A tryptophan near the C-terminus is the landmark of this site on a DUF7674 domain-containing protein from Bacillales. The surface around it mixes greasy side chains with many acidic ones, and a 93-residue minibinder meets it mainly through helices 1 and 4.

Target sequence: MDYNNVVQKMLKVIPEVTPLYEKELEWWDEILPHIVFGDVVNPYIIRLLREGNDEQIAKNVFNFLEEMAICSDEKVHEILAVTVLEQLGDDPTILEEARRYMGNETKKISDEVEKGWGR

Starting binder: KKKKKILKLLKWLARKIIRALERKLANKGKGSTNLTPEEINEFKDQVREILASPEITEEDFERMLRILESLGFNRYYQSFLQRLYDEWEEALQ

The predicted pose of the binder on its target:
Amino acid sequence: MDYNNVVQKMLKVIPEVTPLYEKELEWWDEILPHIVFGDVVNPYIIRLLREGNDEQIAKNVFNFLEEMAICSDEKVHEILAVTVLEQLGDDPTILEEARRYMGNETKKISDEVEKGWGR
Amino acid sequence: KKKKKILKLLKWLARKIIRALERKLANKGKGSTNLTPEEINEFKDQVREILASPEITEEDFERMLRILESLGFNRYYQSFLQRLYDEWEEALQ
């Protein structure tokens, strides 16, 4: 996993967001991983956590986030921290639910993000 | 090309920062920051200027860095912003 393939790998985990991804790609005229995660992936994760209807998909998504946290690519870590985990912390109820699925390395980054924002 | 990509990302980051500043105003809770509502609104105005700009200046990166430091800047934001700056500077040369 690296910055160049992280978007395509995430789309395999949640293929149902592909229509929205294609719309965003058309709008931005290039693949911008921060924007894909922020505008396509994050709304899906938040809805998944809010509704609570599919625990296996939630597990698969957060296993992928843990792979992002463990990988050696610093640009992937930036997506996870600046874009994914920053937004998950906007709502304490959503963050509480998200933390139930987080692996250890994802939790460490989430704690750092929450401390940085004073939340 | 490269400048366009960097402008898109910087403006996207600016929108995220505006949301964070609005949360600070709404909560009145000043976790790790001592900013007053007046200072927060001033930062929002500065970030809005970045959103309205058709081009990136070096000052835009400096403003963004100062705002993030005041908000409780984490190392991932520093790394991301430094990378955008380095790419922007290369695109000028």
């Amino acid at each position: 996993m690296d910055y160049n393939n992280v978007v395509q790998k995430m789309l395999k985990v949640i293929p149902e967001v592909t229509p929205l991804y294609e719309k965003e790609l058309e709008w931005w005229d290039e693949i911008l991983p921060h924007i894909v995660f922020g505008d396509v992936v994050n709304p899906y994760i938040i809805r998944l956590l809010r509704e609570g209807n599919d625990e296996q998909i939630a597990k698969n998504v957060f296993n992928f986030l843990e792979e992002m946290a463990i990988c050696s690519d610093e640009k992937v870590h930036e997506i996870l921290a600046v874009t994914v985990l920053e937004q998950l912390g906007d709502d304490p109820t959503i963050l509480e639910e998200a933390r139930r699925y987080m692996g250890n390395e994802t939790k460490k980054i989430s704690d750092e993000v929450e401390k940085g924002w004073g939340r | 090309k490269k400048k366009k990509k960097i402008l898109k990302l910087l403006k996207w980051l600016a929108r995220k920062i505006i949301r964070a500043l609005e949360r600070k105003l709404a909560n009145k809770g000043k976790g790790s920051t001592n900013l007053t509502p007046e200072e927060i609104n001033e930062f929002k105005d500065q970030v809005r200027e970045i959103l309205a700009s058709p081009e990136i200046t070096e000052e835009d990166f400096e403003r963004m860095l100062r705002i993030l430091e005041s908000l409780g800047f984490n190392r991932y934001y520093q790394s991301f912003l430094q990378r955008l700056y380095d790419e922007w500077e290369e695109a000028l040369q």

All structures here are computed, and every verdict on binding is a prediction from a modeled interface, not a measurement. Each mutant is built on the current lead, initially the starting binder, and compared with it. Mutations are always in the binder, and the residues they contact are the target's.

What happens with Y77L and F80R? Both aromatics sit in helix 4 against the target's V82. Y77 also meets W117 and hydrogen-bonds to the V82 backbone, while F80 touches H34.

Result: Predicted affinity is far lower, and no reliable pose emerges. Removing two rings and putting a charge beside a valine probably disrupts a hydrophobic patch.

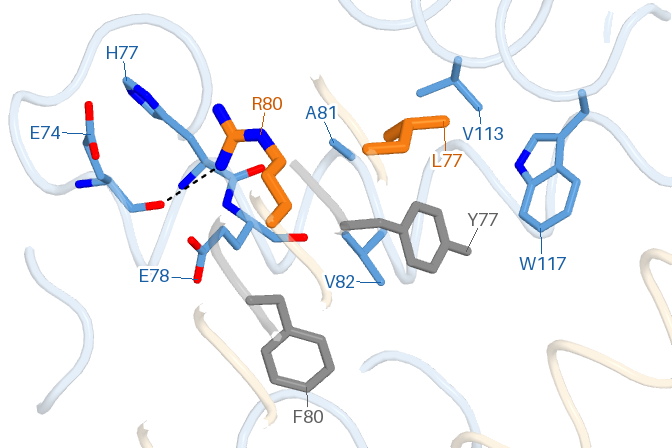
F80R and Y77L near target E78, V82 and W117, with old side chains gray, new ones orange and target residues blue. The close-ups each come from a single predicted structure, whose polar contacts are dashed; the text counts only contacts that most of the models share.

How do N74R and F80L fare? Loop residue N74 grazes the target's V113, and F80 lies against H34 and V82.

Result: The mutant scores below the current lead. R74 finds no steady partner, and L80 keeps H34 but loses V82. Leucine may be too small to span both.

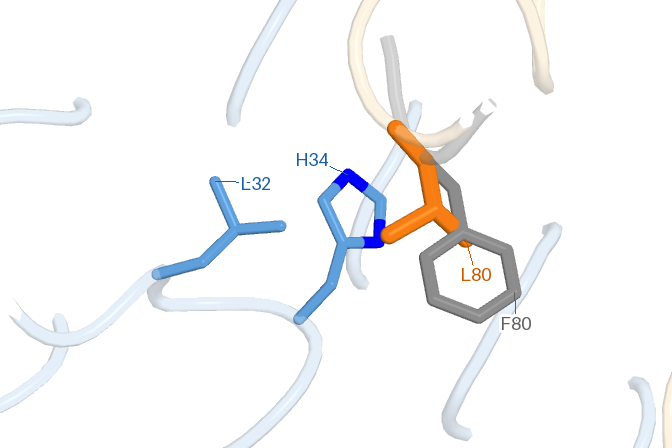
F80L beside target L32 and H34, with the old binder laid onto the new pose.

What about K8Q with R83Y? In helix 1, K8 touches the target's W28 and L32, bonds to the W28 backbone and pairs with E30. In helix 4, R83 pairs with E78 and touches K75.

Result: Predicted binding is reduced. Q8 keeps only its W28 packing, and Y83 only K75. Giving up two salt bridges to an acidic surface is a plausible cost.

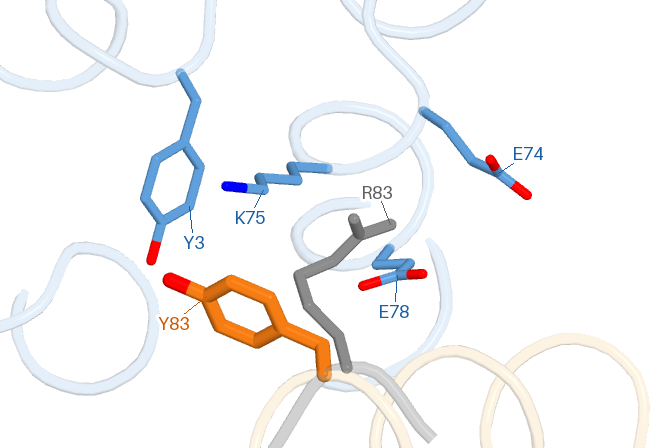
R83Y among target Y3, E74, K75 and E78.

What do S79Y and F80K do? S79, in helix 4, hydrogen-bonds to the target's E78, and F80 covers H34 and V82.

Result: Predicted affinity is much lower, with no dependable pose. As with F80R, a charge replaces the ring and may suit V82 poorly, though the bulky Y79 could also interfere.

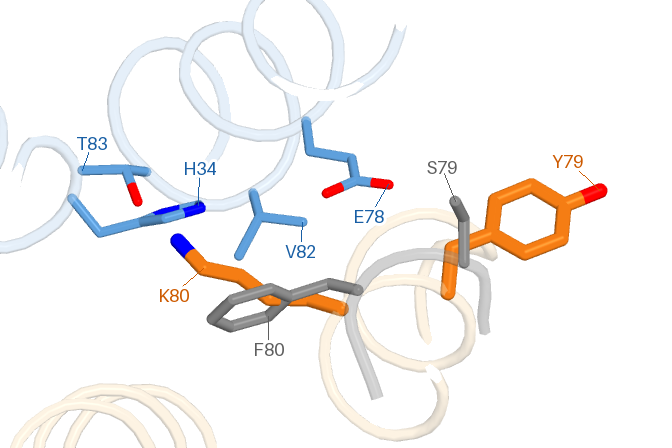
F80K and S79Y near target H34, E78 and V82, with the mutant laid onto the earlier pose.

How does the pair K8Y and Y76R behave? K8 contacts the target's W28, E30 and L32, while Y76 in helix 4 rests on H77, A81 and I109.

Result: This mutant scores below the current lead. Y8 meets W28 and I35 and hydrogen-bonds to D39. R76 pairs with E112 but leaves A81 and I109, and the binder's R23 loses its salt bridges. Those losses may outweigh the gains.

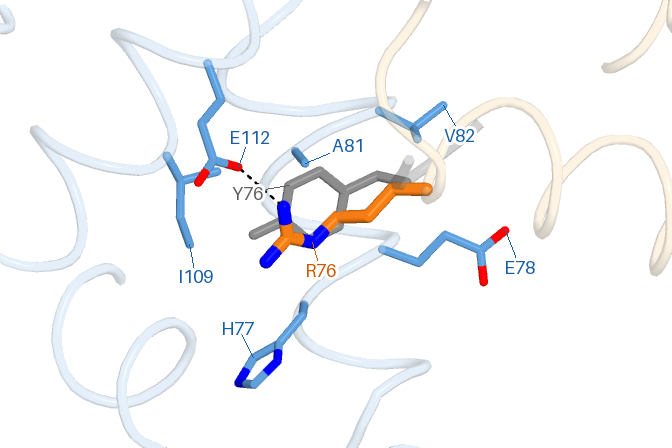
Y76R with target H77, A81, I109 and E112.

What follows from W12Y and R23K, both in helix 1? W12 lies on the target's H34, I35 and T83, and R23 forms salt bridges with E86 and D90.

Result: Predicted binding is essentially unchanged, and the current lead stays. Y12 keeps H34 and I35 and hydrogen-bonds to T83, while K23 bonds to the D90 backbone. These conservative swaps seem to trade comparable contacts.

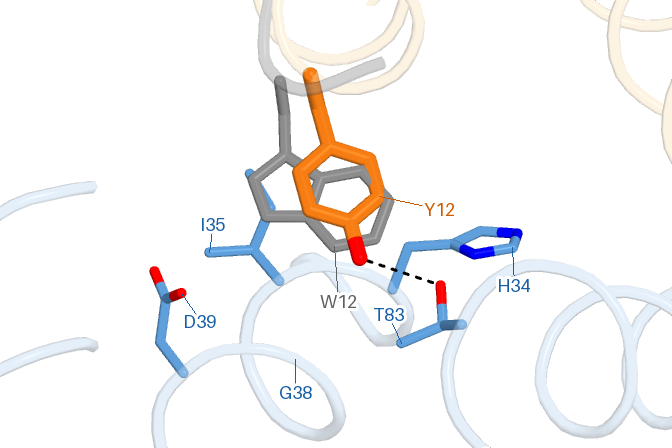
W12Y beside target H34, I35 and T83.

What if A20L, G31N and L71H come together? A20 in helix 1 and L71 in helix 3 both touch the target's W117, and loop residue G31 grazes G118.

Result: Predicted affinity is lower. L20 reaches E86 as well as W117, and N31 meets G118, but H71 loses W117. A more polar residue may be a poor neighbor for the indole ring.

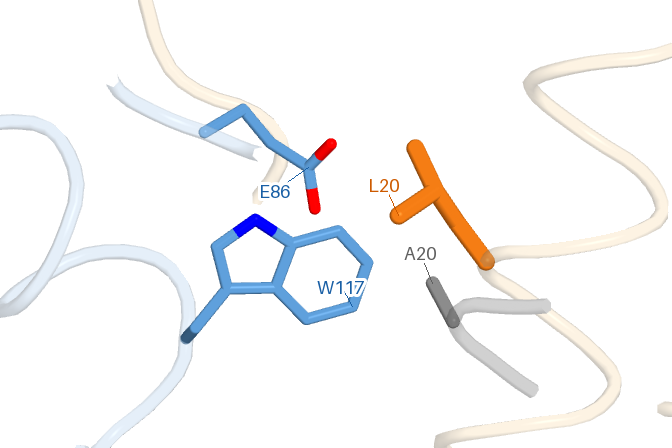
A20L next to target E86 and W117.

How do K5E and R83M compare? K5, early in helix 1, touches the target's E30 and L32, and R83 contacts K75 and pairs with E78.

Result: Predicted binding is improved, and the current lead now carries both mutations. E5 nestles among W28, I31, L32 and I35, hydrogen-bonding to the I31 and L32 backbone, while M83 only grazes H34 and E78. The binder's K2 and K8 gain salt bridges to E30 and D39, though R23 loses its own. A better seating of helix 1 may be responsible, but neither mutation is tested alone.

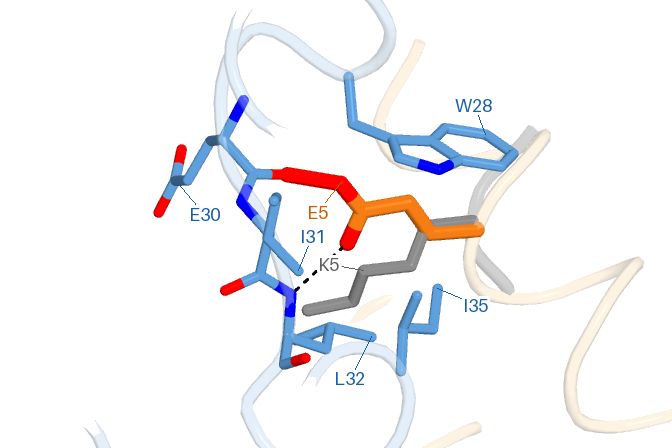
K5E among target W28, E30, I31, L32 and I35, with the old binder laid onto the new pose.

What comes of S79R and M83D? S79 hydrogen-bonds to the target's E78, and M83 just brushes H34 and E78.

Result: The pair scores below the current lead. R79 gains a salt bridge to E74 but lacks the serine's hydrogen bond, and D83 puts a negative charge near E78, where repulsion is likely.

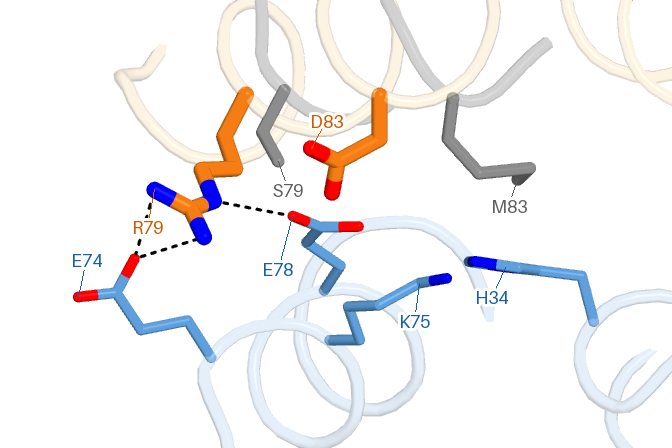
S79R and M83D near target H34, E74 and E78.

What is the effect of K1V, E5L and R23M? The N-terminal K1 pairs with the target's D29, E5 bonds to the I31 and L32 backbone, and R23 touches R119 and bonds to the W117 backbone.

Result: Predicted binding is reduced. V1 meets W28, L5 meets W28 and I35, and M23 stays on R119. These nonpolar side chains cannot make the old polar links, which probably explains the drop.

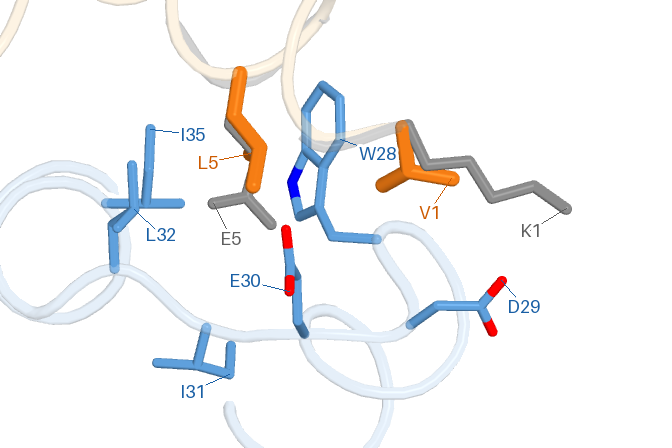
E5L and K1V beside target W28, D29, I31, L32 and I35.

Where do K8Y and Y77F lead? K8 now lies on the target's W28 and I35 and pairs with D39. Y77 touches V82 and W117, hydrogen-bonding to the latter.

Result: Predicted affinity is higher, and both mutations join the current lead. Y8 keeps W28 and I35 and hydrogen-bonds to D39, while F77 fits among V82, E86, V113 and W117. Broader ring packing seems to repay the lost hydroxyl. K8Y fared differently alongside Y76R, so its context appears to matter.

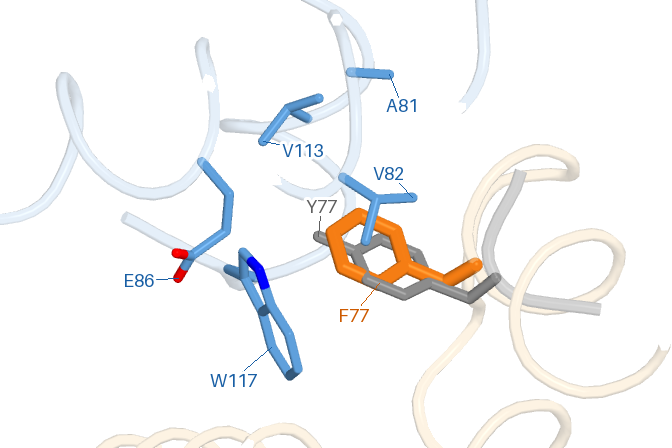
Y77F among target V82, E86, V113 and W117.

What happens with K4E, E5K and Y76L? K4 in helix 1 touches the target's W28 and bonds to the W27 backbone. E5 now bonds to the D29 and E30 backbone, and Y76 covers H77, A81 and I109.

Result: The mutant scores far below the current lead. E4 barely reaches W28, K5 retains the bond to E30 but not D29, and L76 touches H77, E78 and A81. Weaker anchoring of both helices could account for it.

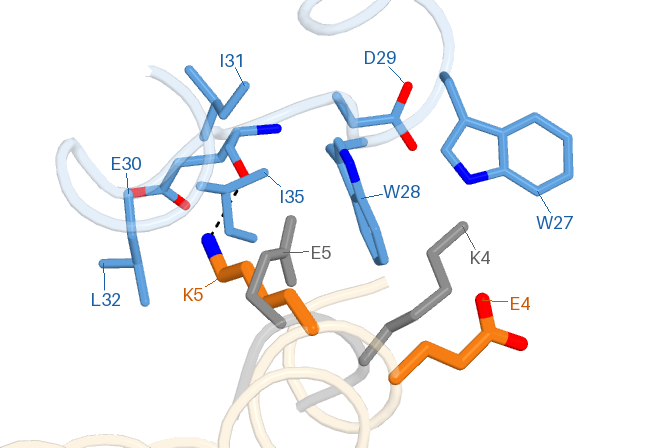
E5K and K4E by target W27, W28, D29 and E30.

How about E5I with G72V? Besides bonding to the loop backbone, E5 lies against the target's W28, E30, L32 and I35. Loop residue G72 skims G116.

Result: Predicted affinity is lower. I5 keeps the packing without the hydrogen bonds, and V72 touches G116 and W117. The missing bonds may matter, or valine may strain a turn that suits glycine.

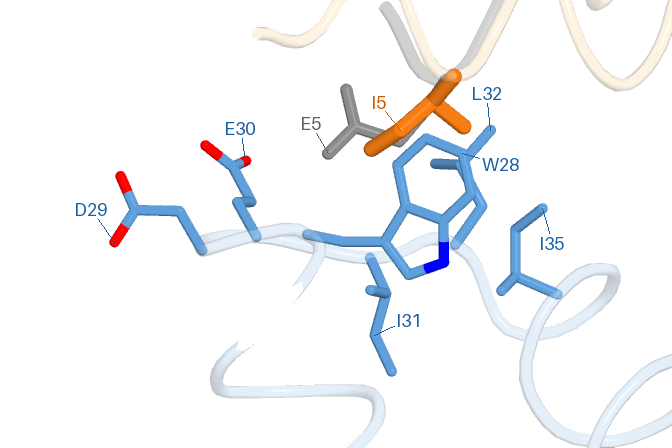
E5I against target W28, E30, L32 and I35.

What do two glutamines, E5Q and M83Q, bring? E5 holds the target's D29 and E30 backbone, and M83 lightly touches H34 and E78.

Result: Predicted binding is reduced. Q5 bonds to the E30 and L32 backbone and Q83 to the target's Y3, but the binder's K4 loses W27 and W28. Hydrogen bonding from position 5 seems insufficient by itself to seat this end of the helix.

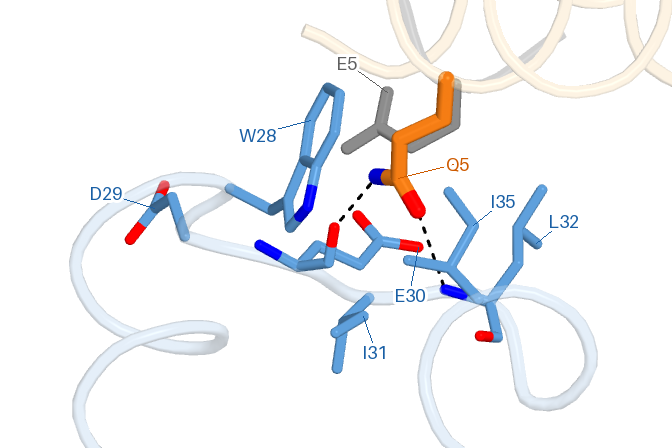
Q5, from E5Q, near target W28, E30, I31 and L32.

How do E5S and K16W perform? E5 spans the target's W28 to I35 stretch. K16, midway along helix 1, touches W117 and forms salt bridges with E86 and D90.

Result: Predicted affinity is far lower. S5 bonds to D29 and E30 but packs only against L32. W16 still contacts E86 and W117, yet cannot form salt bridges. Lost packing and lost charge pairing probably both contribute.

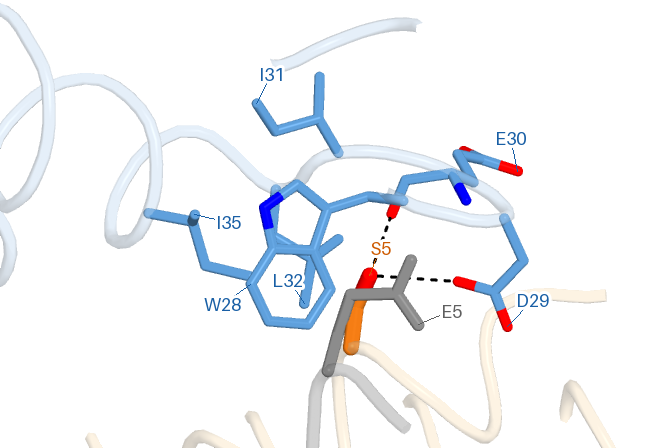
E5S beside target D29, E30 and L32.

What of E5M, I17D and F80M? E5 bonds to the target's D29 and E30 backbone, I17 in helix 1 touches W117, and F80 meets H34, E78 and V82.

Result: Predicted binding is sharply reduced, and the model finds no trustworthy pose. Three contact regions change at once, so the cause cannot be singled out.

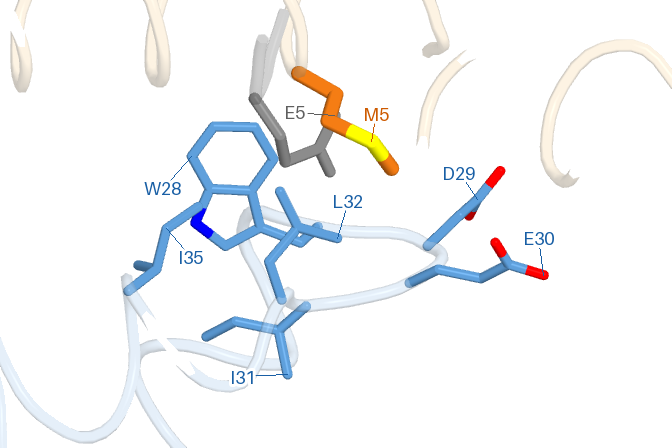
E5M near target W28, D29, E30 and L32.

And I17D with Y76F? I17 rests against the target's W117, and Y76 against H77, A81 and I109.

Result: This mutant scores far below the current lead and has no reliable pose. Y76F removes only a hydroxyl, so suspicion falls on I17D, which puts a charge in a greasy spot and appears in two mutants with this outcome.

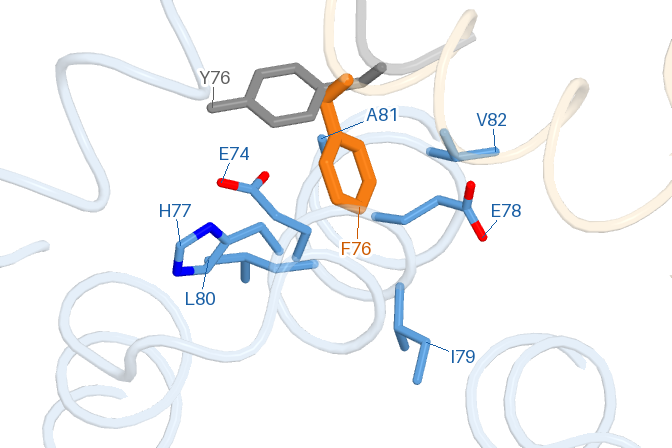
Y76F near target H77, E78 and A81, with the mutant laid onto the earlier pose.

What happens with K1S, R63K and F73A? K1 grazes the target's D29, R63 in helix 3 has no steady target contact, and loop residue F73 touches G116 and W117.

Result: Predicted affinity is higher, and all three pass into the current lead. S1 and K63 change little at the interface, and A73 still touches W117. The binder's N74 now meets V113 and bonds to the E112 side chain, and its R75 pairs with E74, although I17 leaves W117. A smaller residue may let the loop settle, but no mutation is isolated.

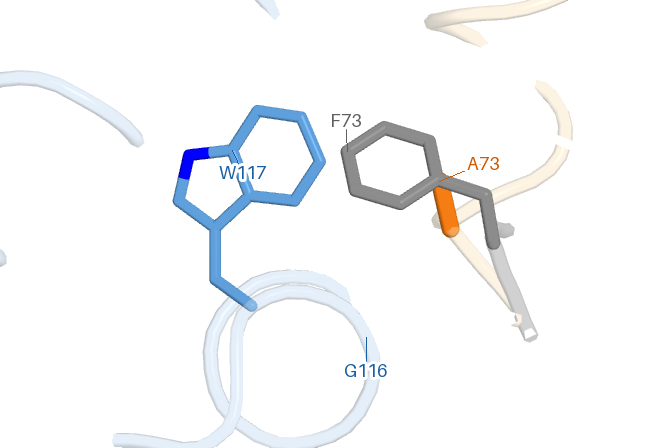
F73A beside target G116 and W117.

How do E5N and Y8K fare? E5 bonds to the target's D29 and E30 backbone, and Y8 lies on W28 and I35 while hydrogen-bonding to D39.

Result: Predicted binding is reduced. N5 bonds to the E30 and L32 backbone but leaves W28, and K8 forms a salt bridge with D39. The binder's K4 also loses its W27 bond, so a looser hold around W28 may be the cause.

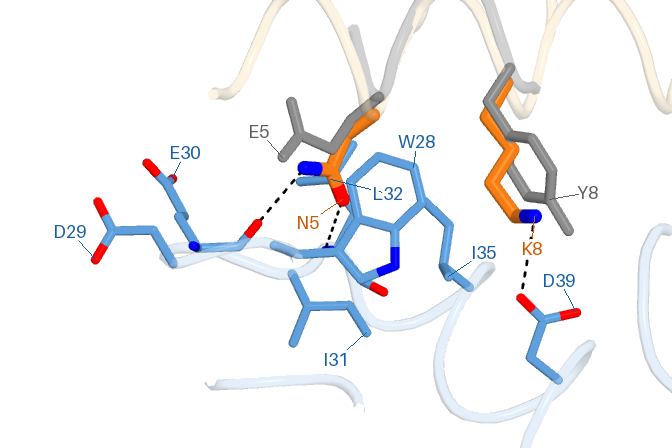
E5N and Y8K among target W28, E30, L32, I35 and D39.

The best design carries K1S, K5E, K8Y, R63K, F73A, Y77F and R83M. Its modeled interface is confident, and its predicted affinity is far higher than the starting binder's.

Final binder: SKKKEILYLLKWLARKIIRALERKLANKGKGSTNLTPEEINEFKDQVREILASPEITEEDFEKMLRILESLGANRYFQSFLQMLYDEWEEALQ

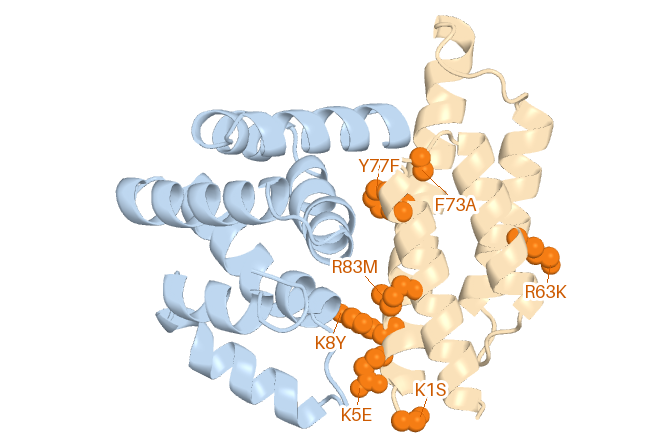
The whole final complex, with the target pale blue, the binder pale orange and side chains that differ from the start as orange spheres.

So what does this target want from a binder? Because the mutations come in groups, the evidence for any one position is indirect.

Around the target's W28 to I35 stretch, the predictions favor glutamate at binder position 5, which both packs and bonds to the loop backbone. Every mutant replacing it scores lower, even though it sits near the acidic D29. Beside it, they favor K4 against W27 and W28, and a tyrosine at 8 that reaches D39.

Over the target's H34, A81, V82 and W117, they favor aromatic rings: tyrosine at binder position 76, phenylalanine at 77 and 80, and tryptophan or tyrosine at 12. The target's W117 appears to prefer nonpolar neighbors, with alanine sufficient at 73. For the acidic rim, the favored design keeps K16 by E86 and D90, and a small hydrogen-bonding S79 by E78.

The predictions argue against charges at binder positions 17 and 80, an acid at 83 near the target's E78, and trading the ring at 76 or the lysine at 16 for different chemistry.